Substitutions in a nanobody designed against a bacterial toxin

The target was a bacterial toxin, or possibly one domain of it, with the sequence: MKPFAWRPEKNAQLLAERRLCFEAVVVAIEAGDLLDVLEHPNPQRYPGQRILVVRLHGYIHLVPMIETEEHLFLKTIIPSRKANRVYNPSTPPGPES

The starting binder was a nanobody (VHH) of 118 residues: EVQLQASGGGLVQPGGSLRLSCAASGISLRYVVPSWYRQAPGKQREVVATIRGNGRTNYQDSVEGRFTISRDMAKNTVYLQMNSLKPEDTAVYFCNAPDLLNPNDNYWGQGTQVTVSS

The two are predicted to dock like this:
């Protein structure tokens, strides 16, 4: 498997603003908390892009990723209420429609 | 633009079977996680079955073992095979495939009526 990579500036931003970091994503993947891999919704504009569905700190996050020749490049980390509802069955359904 | 159209409902006897179809347009099932929902009269809409991108499925306890969710990527269609139907399964069935990256999108179509009655 290719090594993971990311922009250090983005990582620092995620850590400072949301207490999230790409190292935690890597740890979660290695611990078996990669729950799904989805294709990007616009494959014509973003060929080869995928979305990792990862459990971090008990909550589901979406991690857009690009495979390059040398790396699996992680772009950002997005907590997702919709994905949490689907992938985390211990979470009760919300009242929203 | 994005449409999810559920079909295949009808009237069936207890113990019977139906196969529901949900054809998607304007969005690819490769990037979404489709789910079947149902709503009985006077009740809240509830999730019945989900199929993940990796093919793993989840079912409501009351339908597990009787219902099977599946998909055909070439037809951009998701299915719900319903076997051993009970009167408690009577409801309008909906398919939904939310865009997980867009917090404001939620794709609902018209439902299809399933009635289980002797």

The site comprised a helical face of the target (Lys82, Ala83, Val86, Tyr87), strand residues (Leu35, Asp36, Leu38, Glu39, Ile51, Leu62) and adjoining loops, including His40 and Pro41. The binder's CDR1 lay against Leu38 through Pro41 and reached the helix, CDR2 met Leu35, Asp36 and Tyr87, and CDR3 ran from Lys82 to Ile51 and Leu62. Residues are numbered sequentially along each chain, without an antibody numbering scheme, and every substitution was in the binder.

Binding was never measured, and all structures and effects described here came from computational prediction.

In the first step, G53S in CDR2 was predicted to make the binder bind worse. Gly53 had formed a backbone hydrogen bond to Asp36 of the target, whereas the serine variant could not be placed with confidence. Glycine allows close approaches and backbone angles that other residues resist, and this contact may have depended on either. The starting design was retained.

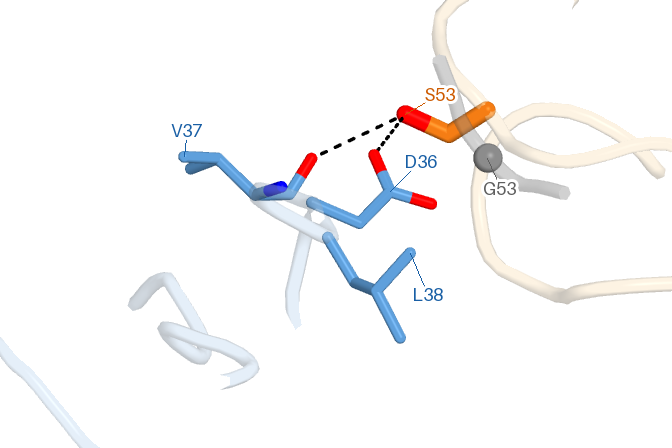
Close-up of G53S, with the old side chain in gray, the new one in orange and target residues Asp36, Val37 and Leu38 in blue. These views use one predicted model apiece and draw its polar contacts as dashes; the description keeps to bonds found in a majority of the models.

Relative to the starting design, P103R in CDR3 probably bound about the same, according to the prediction. Both proline and arginine only grazed the target's Lys82. With so little contact, the position apparently had little influence on the interface, even when given a positive charge. The substitution was not kept.

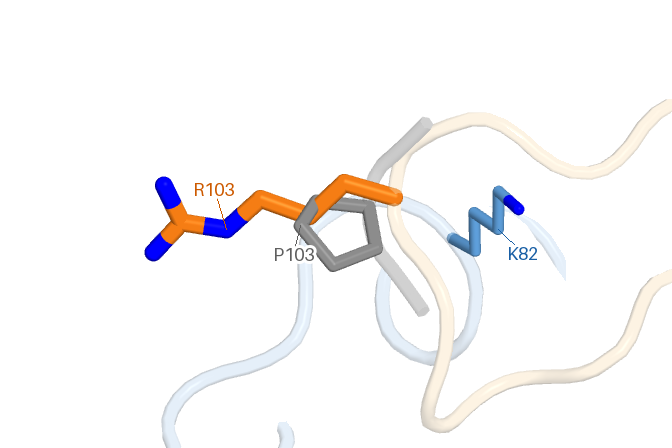
Close-up of P103R with target Lys82.

L100R, also in CDR3, left the design a weaker predicted binder and was discarded. Leu100 had rested against target Lys82 and Ala83, and no reliable complex emerged with arginine. A likely explanation was that a positive charge fitted poorly beside a lysine and among the nonpolar side chains nearby.

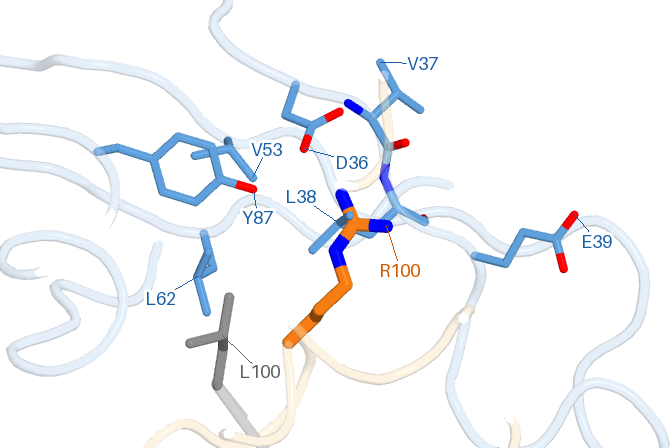
Close-up of L100R laid onto the earlier design's pose, with target residues including Leu38, Leu62 and Tyr87.

The next substitution was V33L in CDR1, which left predicted binding essentially unchanged. Val33 had contacted target Leu38, Val86 and Tyr87, and leucine kept Val86 and Tyr87 but lost Leu38. The binder's Thr50 and Arg52 gained contact with Val86, Arg52 also hydrogen bonding to its backbone, while Leu100 lost Ala83. These changes may have offset one another, and valine was retained.

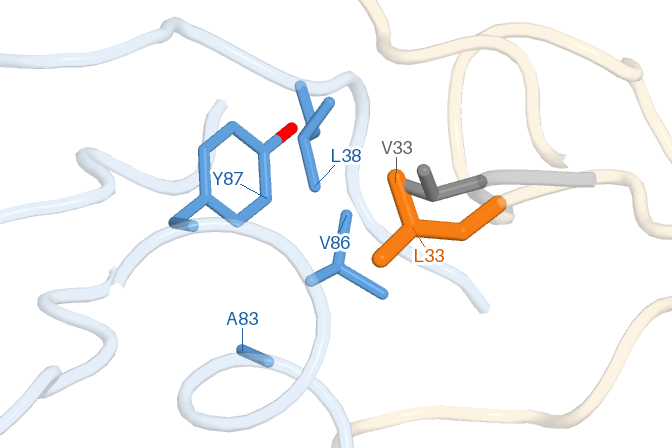
Close-up of V33L with target Leu38, Ala83, Val86 and Tyr87.

Y31D in CDR1 was predicted to make the binder bind less well. The Tyr31 ring had lain against target His40 and Pro41, and the position of the aspartate variant was uncertain. Aspartate removed a broad packing surface and introduced a negative charge near the target's Glu39, either of which could have been responsible. Tyrosine was retained.

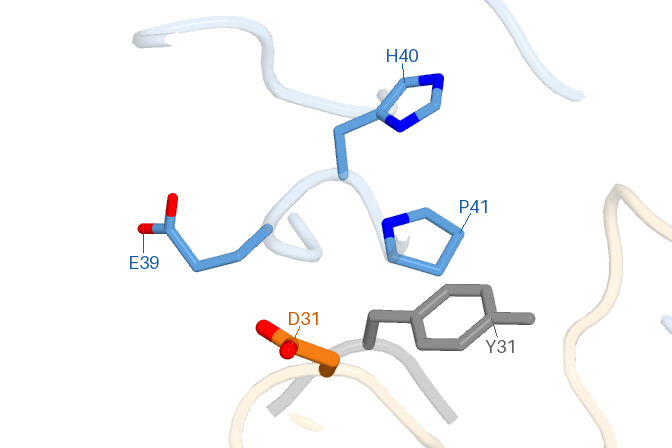
Close-up of Y31D with target Glu39, His40 and Pro41.

Compared with the starting design, N106D in CDR3 was expected to bind better. Asn106 had made only marginal contact with target Lys82 and Ser97. Aspartate, similar in shape but negatively charged, formed a salt bridge with Lys82, and the binder's Asn104 gained a backbone hydrogen bond to the same lysine. The charge pairing plausibly helped to settle the loop around this residue. The variant became the best design so far and the basis for the following steps.

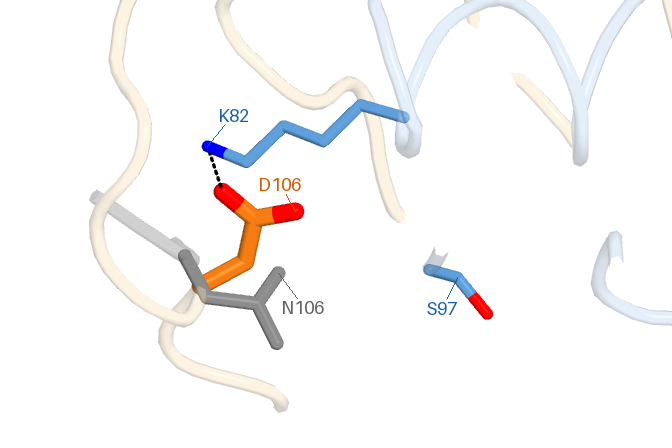
Close-up of N106D with target Lys82 and Ser97.

L101F in CDR3 left an equally good predicted binder. In the best design so far, Leu101 contacted target His40, Pro41, Ile51 and Leu62. Phenylalanine kept Ile51 and Leu62 but exchanged His40 and Pro41 for Pro64 and Ile78. The ring appeared to trade one area of packing for another without net benefit, and it was not adopted.

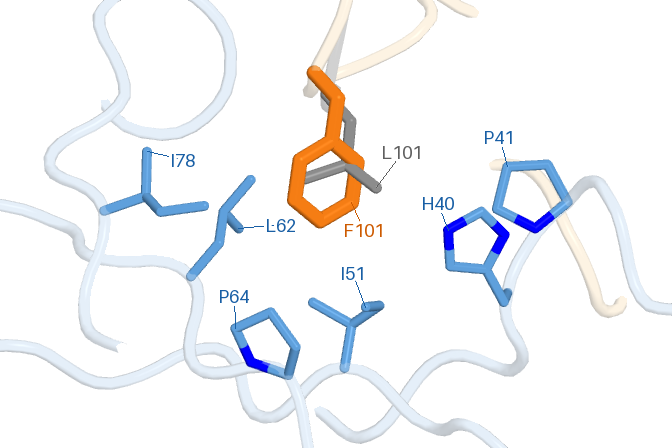
Close-up of L101F with target His40, Pro41, Ile51, Leu62, Pro64 and Ile78.

The following step introduced R30K in CDR1, which had no appreciable effect on predicted binding. At this stage Arg30 lay at the very edge of contact with the target's Glu39, and lysine did likewise. The exchange preserved the positive charge and had little packing to disturb. Arginine stayed in place.

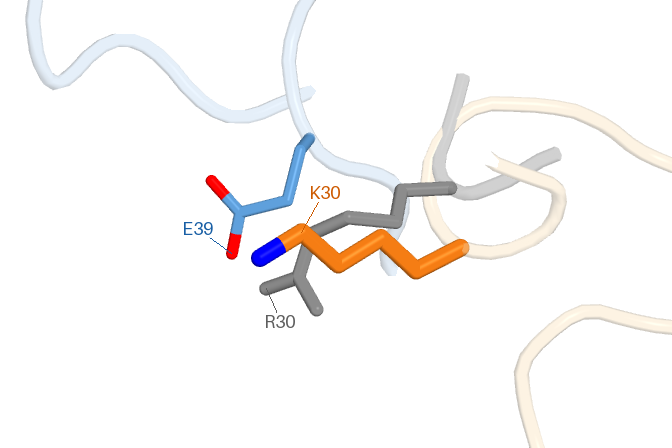
Close-up of R30K with target Glu39.

N104W in CDR3 was predicted to make binding worse and was dropped. Asn104 had hydrogen bonded to target Lys82 through its backbone, and the tryptophan variant gave no dependable binding orientation. Since that bond did not involve the asparagine side chain, the effect was probably indirect, perhaps through a change in the shape of the loop.

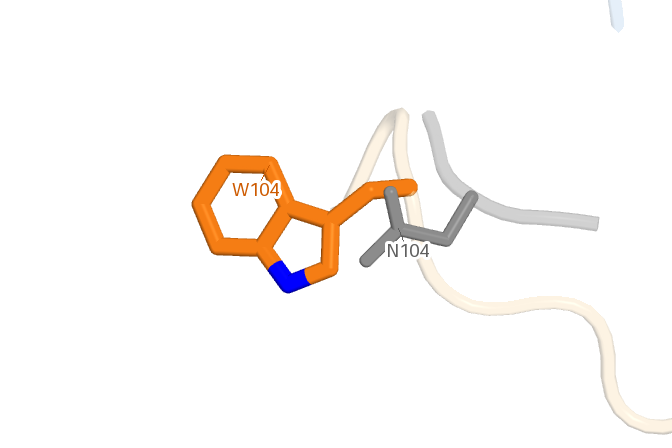
Close-up of N104W, with no target residue close enough to be drawn.

Relative to the best design so far, L101V was also expected to bind worse. Leucine had spanned target His40, Pro41, Ile51 and Leu62, while the valine variant could not be confidently located on the target. Valine is shorter and branches next to the backbone. Given that phenylalanine had been tolerated, the position seemed to require reach as well as hydrophobicity. Leucine was retained.

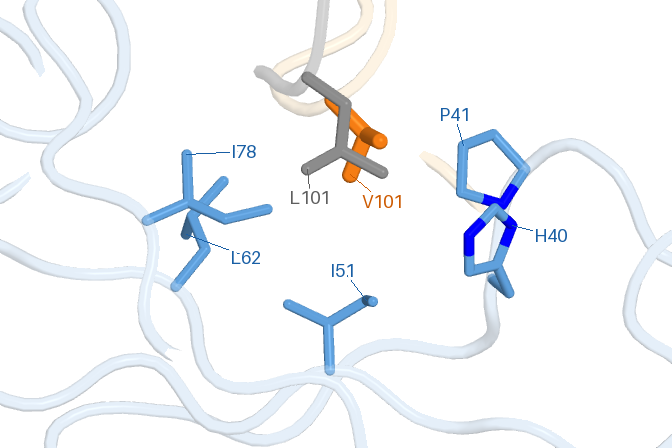
Close-up of L101V with target His40, Pro41, Ile51, Leu62 and Ile78.

D99F in CDR3 left the design a much weaker predicted binder and was rejected. Asp99 had contributed a backbone hydrogen bond to target Lys82, and no trustworthy complex was obtained with phenylalanine. The backbone contact alone did not explain so large an effect, although an aromatic ring in place of a polar group could have distorted the loop.

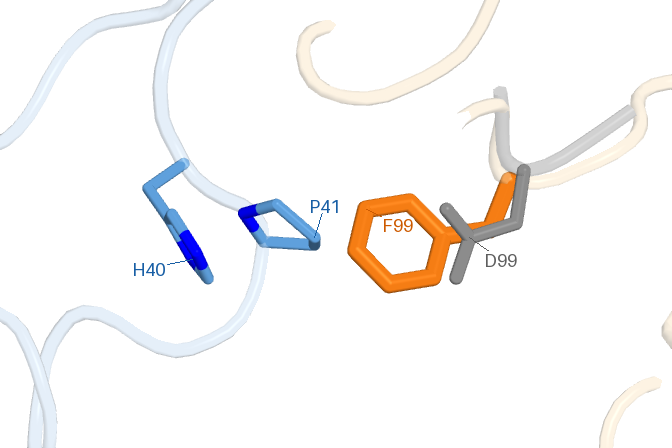
Close-up of D99F with target His40 and Pro41.

Next came V33E, which sharply reduced predicted binding. Val33 had sat among target Leu38, Val86 and Tyr87, and the glutamate variant had no well-defined placement. Burying a carboxylate against these largely nonpolar residues, with the target's Asp36 nearby, would be costly. This interpretation agreed with the earlier tolerance of leucine, and valine was again retained.

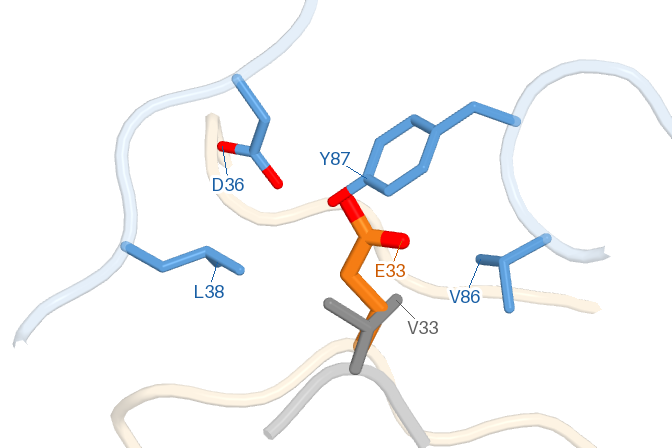
Close-up of V33E laid onto the earlier design's pose, with target Asp36, Leu38, Val86 and Tyr87.

D99W was predicted to make the binder bind worse. As with phenylalanine, the model could not settle on a complex, so the fate of the backbone bond from Asp99 to target Lys82 was unknown. Both aromatic residues were unfavorable, but the larger one cost less, which suggested that bulk was not the whole explanation. Aspartate was kept.

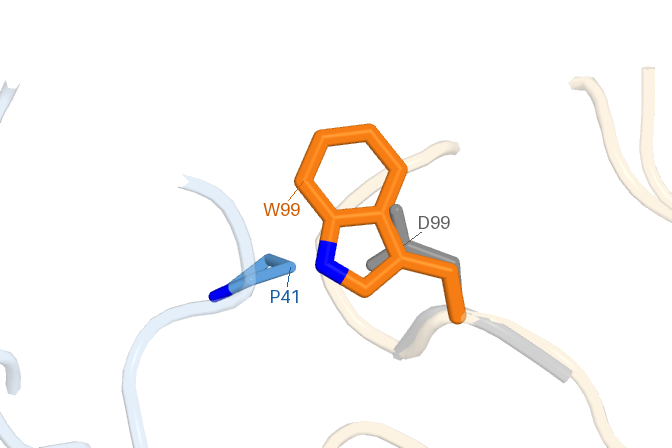
Close-up of D99W with target Pro41.

Compared with the best design so far, L100F was expected to bind far better. Leu100 had contacted target Leu62, Lys82 and Ala83 and formed a backbone hydrogen bond to Ser80. Phenylalanine lost that bond but kept the packing and extended it to Leu38, Val86 and Tyr87. The binder's Tyr31 also gained contact with Ile51, and Pro98 with Lys82. The ring appeared to fill a hydrophobic pocket between the target's helix and strands that leucine had only partly occupied, a setting that would also account for the poor result with arginine. The variant carrying N106D/L100F became the best design so far.

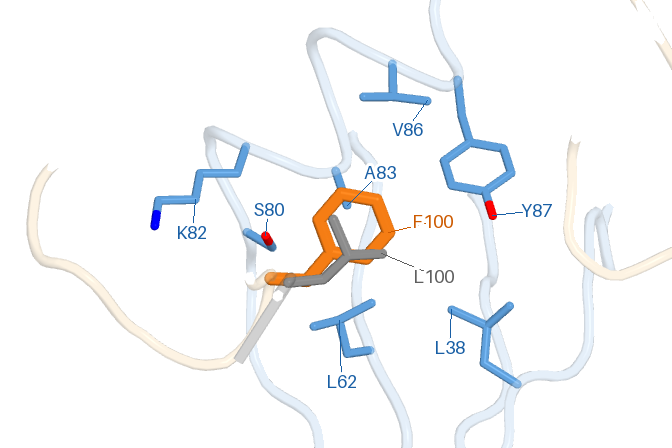
Close-up of L100F with target Leu38, Leu62, Ser80, Lys82, Ala83, Val86 and Tyr87.

G53S, applied to this new background, left a much weaker predicted binder and was not kept. Serine preserved the backbone hydrogen bond to target Asp36, but the surrounding contacts shifted. The binder's Thr50 reached Val86 and Arg52 bonded to the Leu35 backbone. Meanwhile, Arg30 lost the packing and backbone hydrogen bond it had by then established with Glu39, and Tyr31 lost Ile51. Even a small side chain apparently could not be accommodated without some rearrangement.

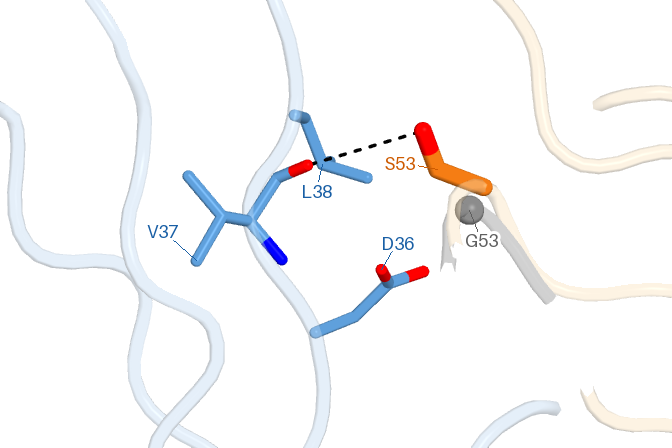
Close-up of G53S with target Asp36, Val37 and Leu38.

The next substitution, D106E, worsened predicted binding. Asp106 had formed a salt bridge with target Lys82, whereas the longer glutamate merely rested against that lysine and paired with Arg85. The binder's Tyr31 exchanged Ile51 for Pro43, and Arg30 lost its packing and backbone bond with Glu39. Negative charge alone therefore seemed insufficient, with the length of aspartate better matched to Lys82. Aspartate was retained.

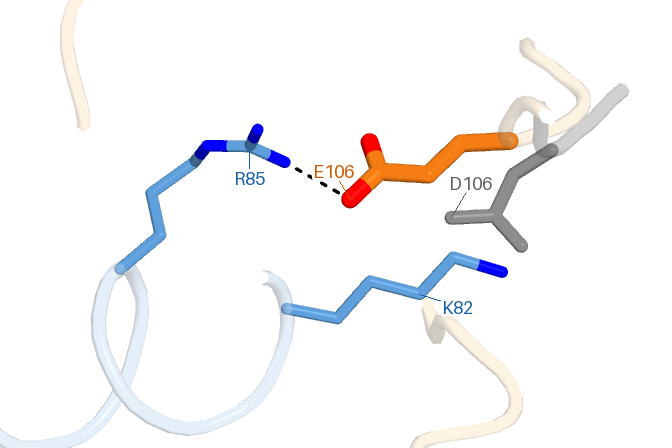
Close-up of D106E with target Lys82 and Arg85.

P98I in CDR3 was predicted to make the binder bind far worse. Isoleucine contacted target Lys82 as proline had, but the binder's Val33 lost Val86 and Tyr87, and Arg30 lost a salt bridge with Glu39. Because these losses lay in CDR1, the rigid proline may have served to hold the loops in a suitable arrangement. The substitution was discarded.

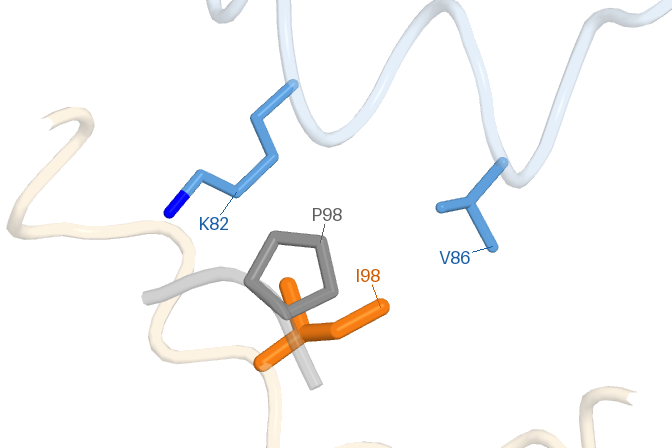
Close-up of P98I with target Lys82 and Val86.

Relative to the best design so far, G53K was expected to bind much worse. Lysine kept the backbone bond to target Asp36 and added a salt bridge with Glu39. The binder's Val47, Thr50 and Arg52 gained contacts with Arg85, Val86 and the Leu35 backbone, respectively, but Arg30 lost its packing and backbone bond with Glu39, and Tyr31 lost Pro41. The added charge pair evidently did not repay the cost of replacing glycine, which was retained.

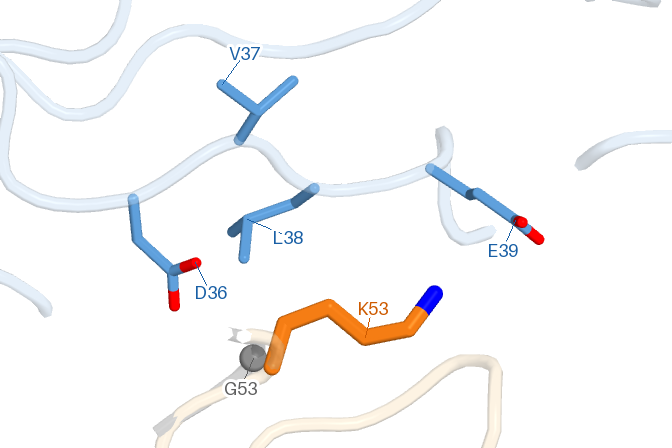
Close-up of G53K with target Asp36, Val37, Leu38 and Glu39.

D99Q left a predicted binder about as good as the best design so far and was not adopted. Glutamine preserved the backbone hydrogen bond to target Lys82, suggesting that a polar residue sufficed here without a charge. The binder's Pro98 gained Val86, while Tyr31 lost Ile51 and Arg30 lost its packing and backbone bond with Glu39. Since those losses were tolerated here, they were unlikely to explain fully the declines seen with G53S, D106E and G53K.

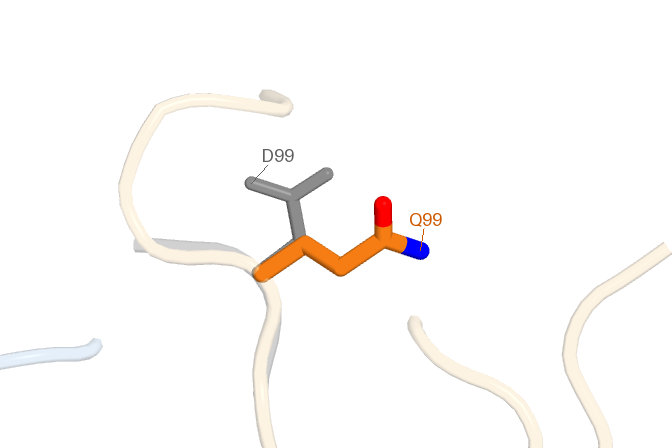
Close-up of D99Q, with no target residue close enough to be drawn.

The best design overall carried L100F/N106D. It was predicted to bind far better than the starting design, although confidence in its modelled interface was only moderate. Its sequence was: EVQLQASGGGLVQPGGSLRLSCAASGISLRYVVPSWYRQAPGKQREVVATIRGNGRTNYQDSVEGRFTISRDMAKNTVYLQMNSLKPEDTAVYFCNAPDFLNPNDDYWGQGTQVTVSS

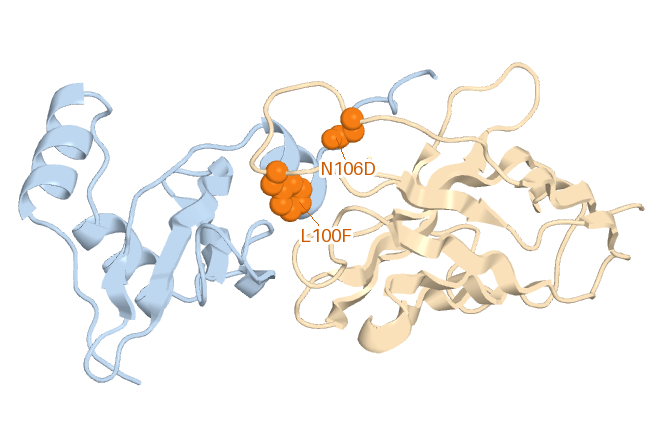
The final complex, with the target in pale blue, the binder in pale orange and the side chains changed from the start, Phe100 and Asp106, as orange spheres.

Taken together, the predictions favored a binder that filled the hydrophobic pocket between the target's helix and strands and wrapped CDR3 around Lys82. Phenylalanine at binder position 100 suited the pocket lined by Leu38, Leu62, Ala83, Val86 and Tyr87. Aspartate at 106 was preferred to asparagine or glutamate as the partner of Lys82, alongside backbone hydrogen bonds from positions 99, 102 and 104. The neighboring surfaces favored valine or leucine at 33, leucine or phenylalanine at 101, and tyrosine over aspartate at 31.

The predictions also favored keeping Gly53 against the target's Asp36, Pro98 in CDR3 and a polar residue such as aspartate or glutamine at 99, while positions 30 and 103 tolerated the substitutions tried. They argued against arginine at 100 or glutamate at 33, where a charge met nonpolar surface, and against a shorter side chain at 101, aromatic residues at 99 or 104, and an added side chain at 53, even one that formed a salt bridge.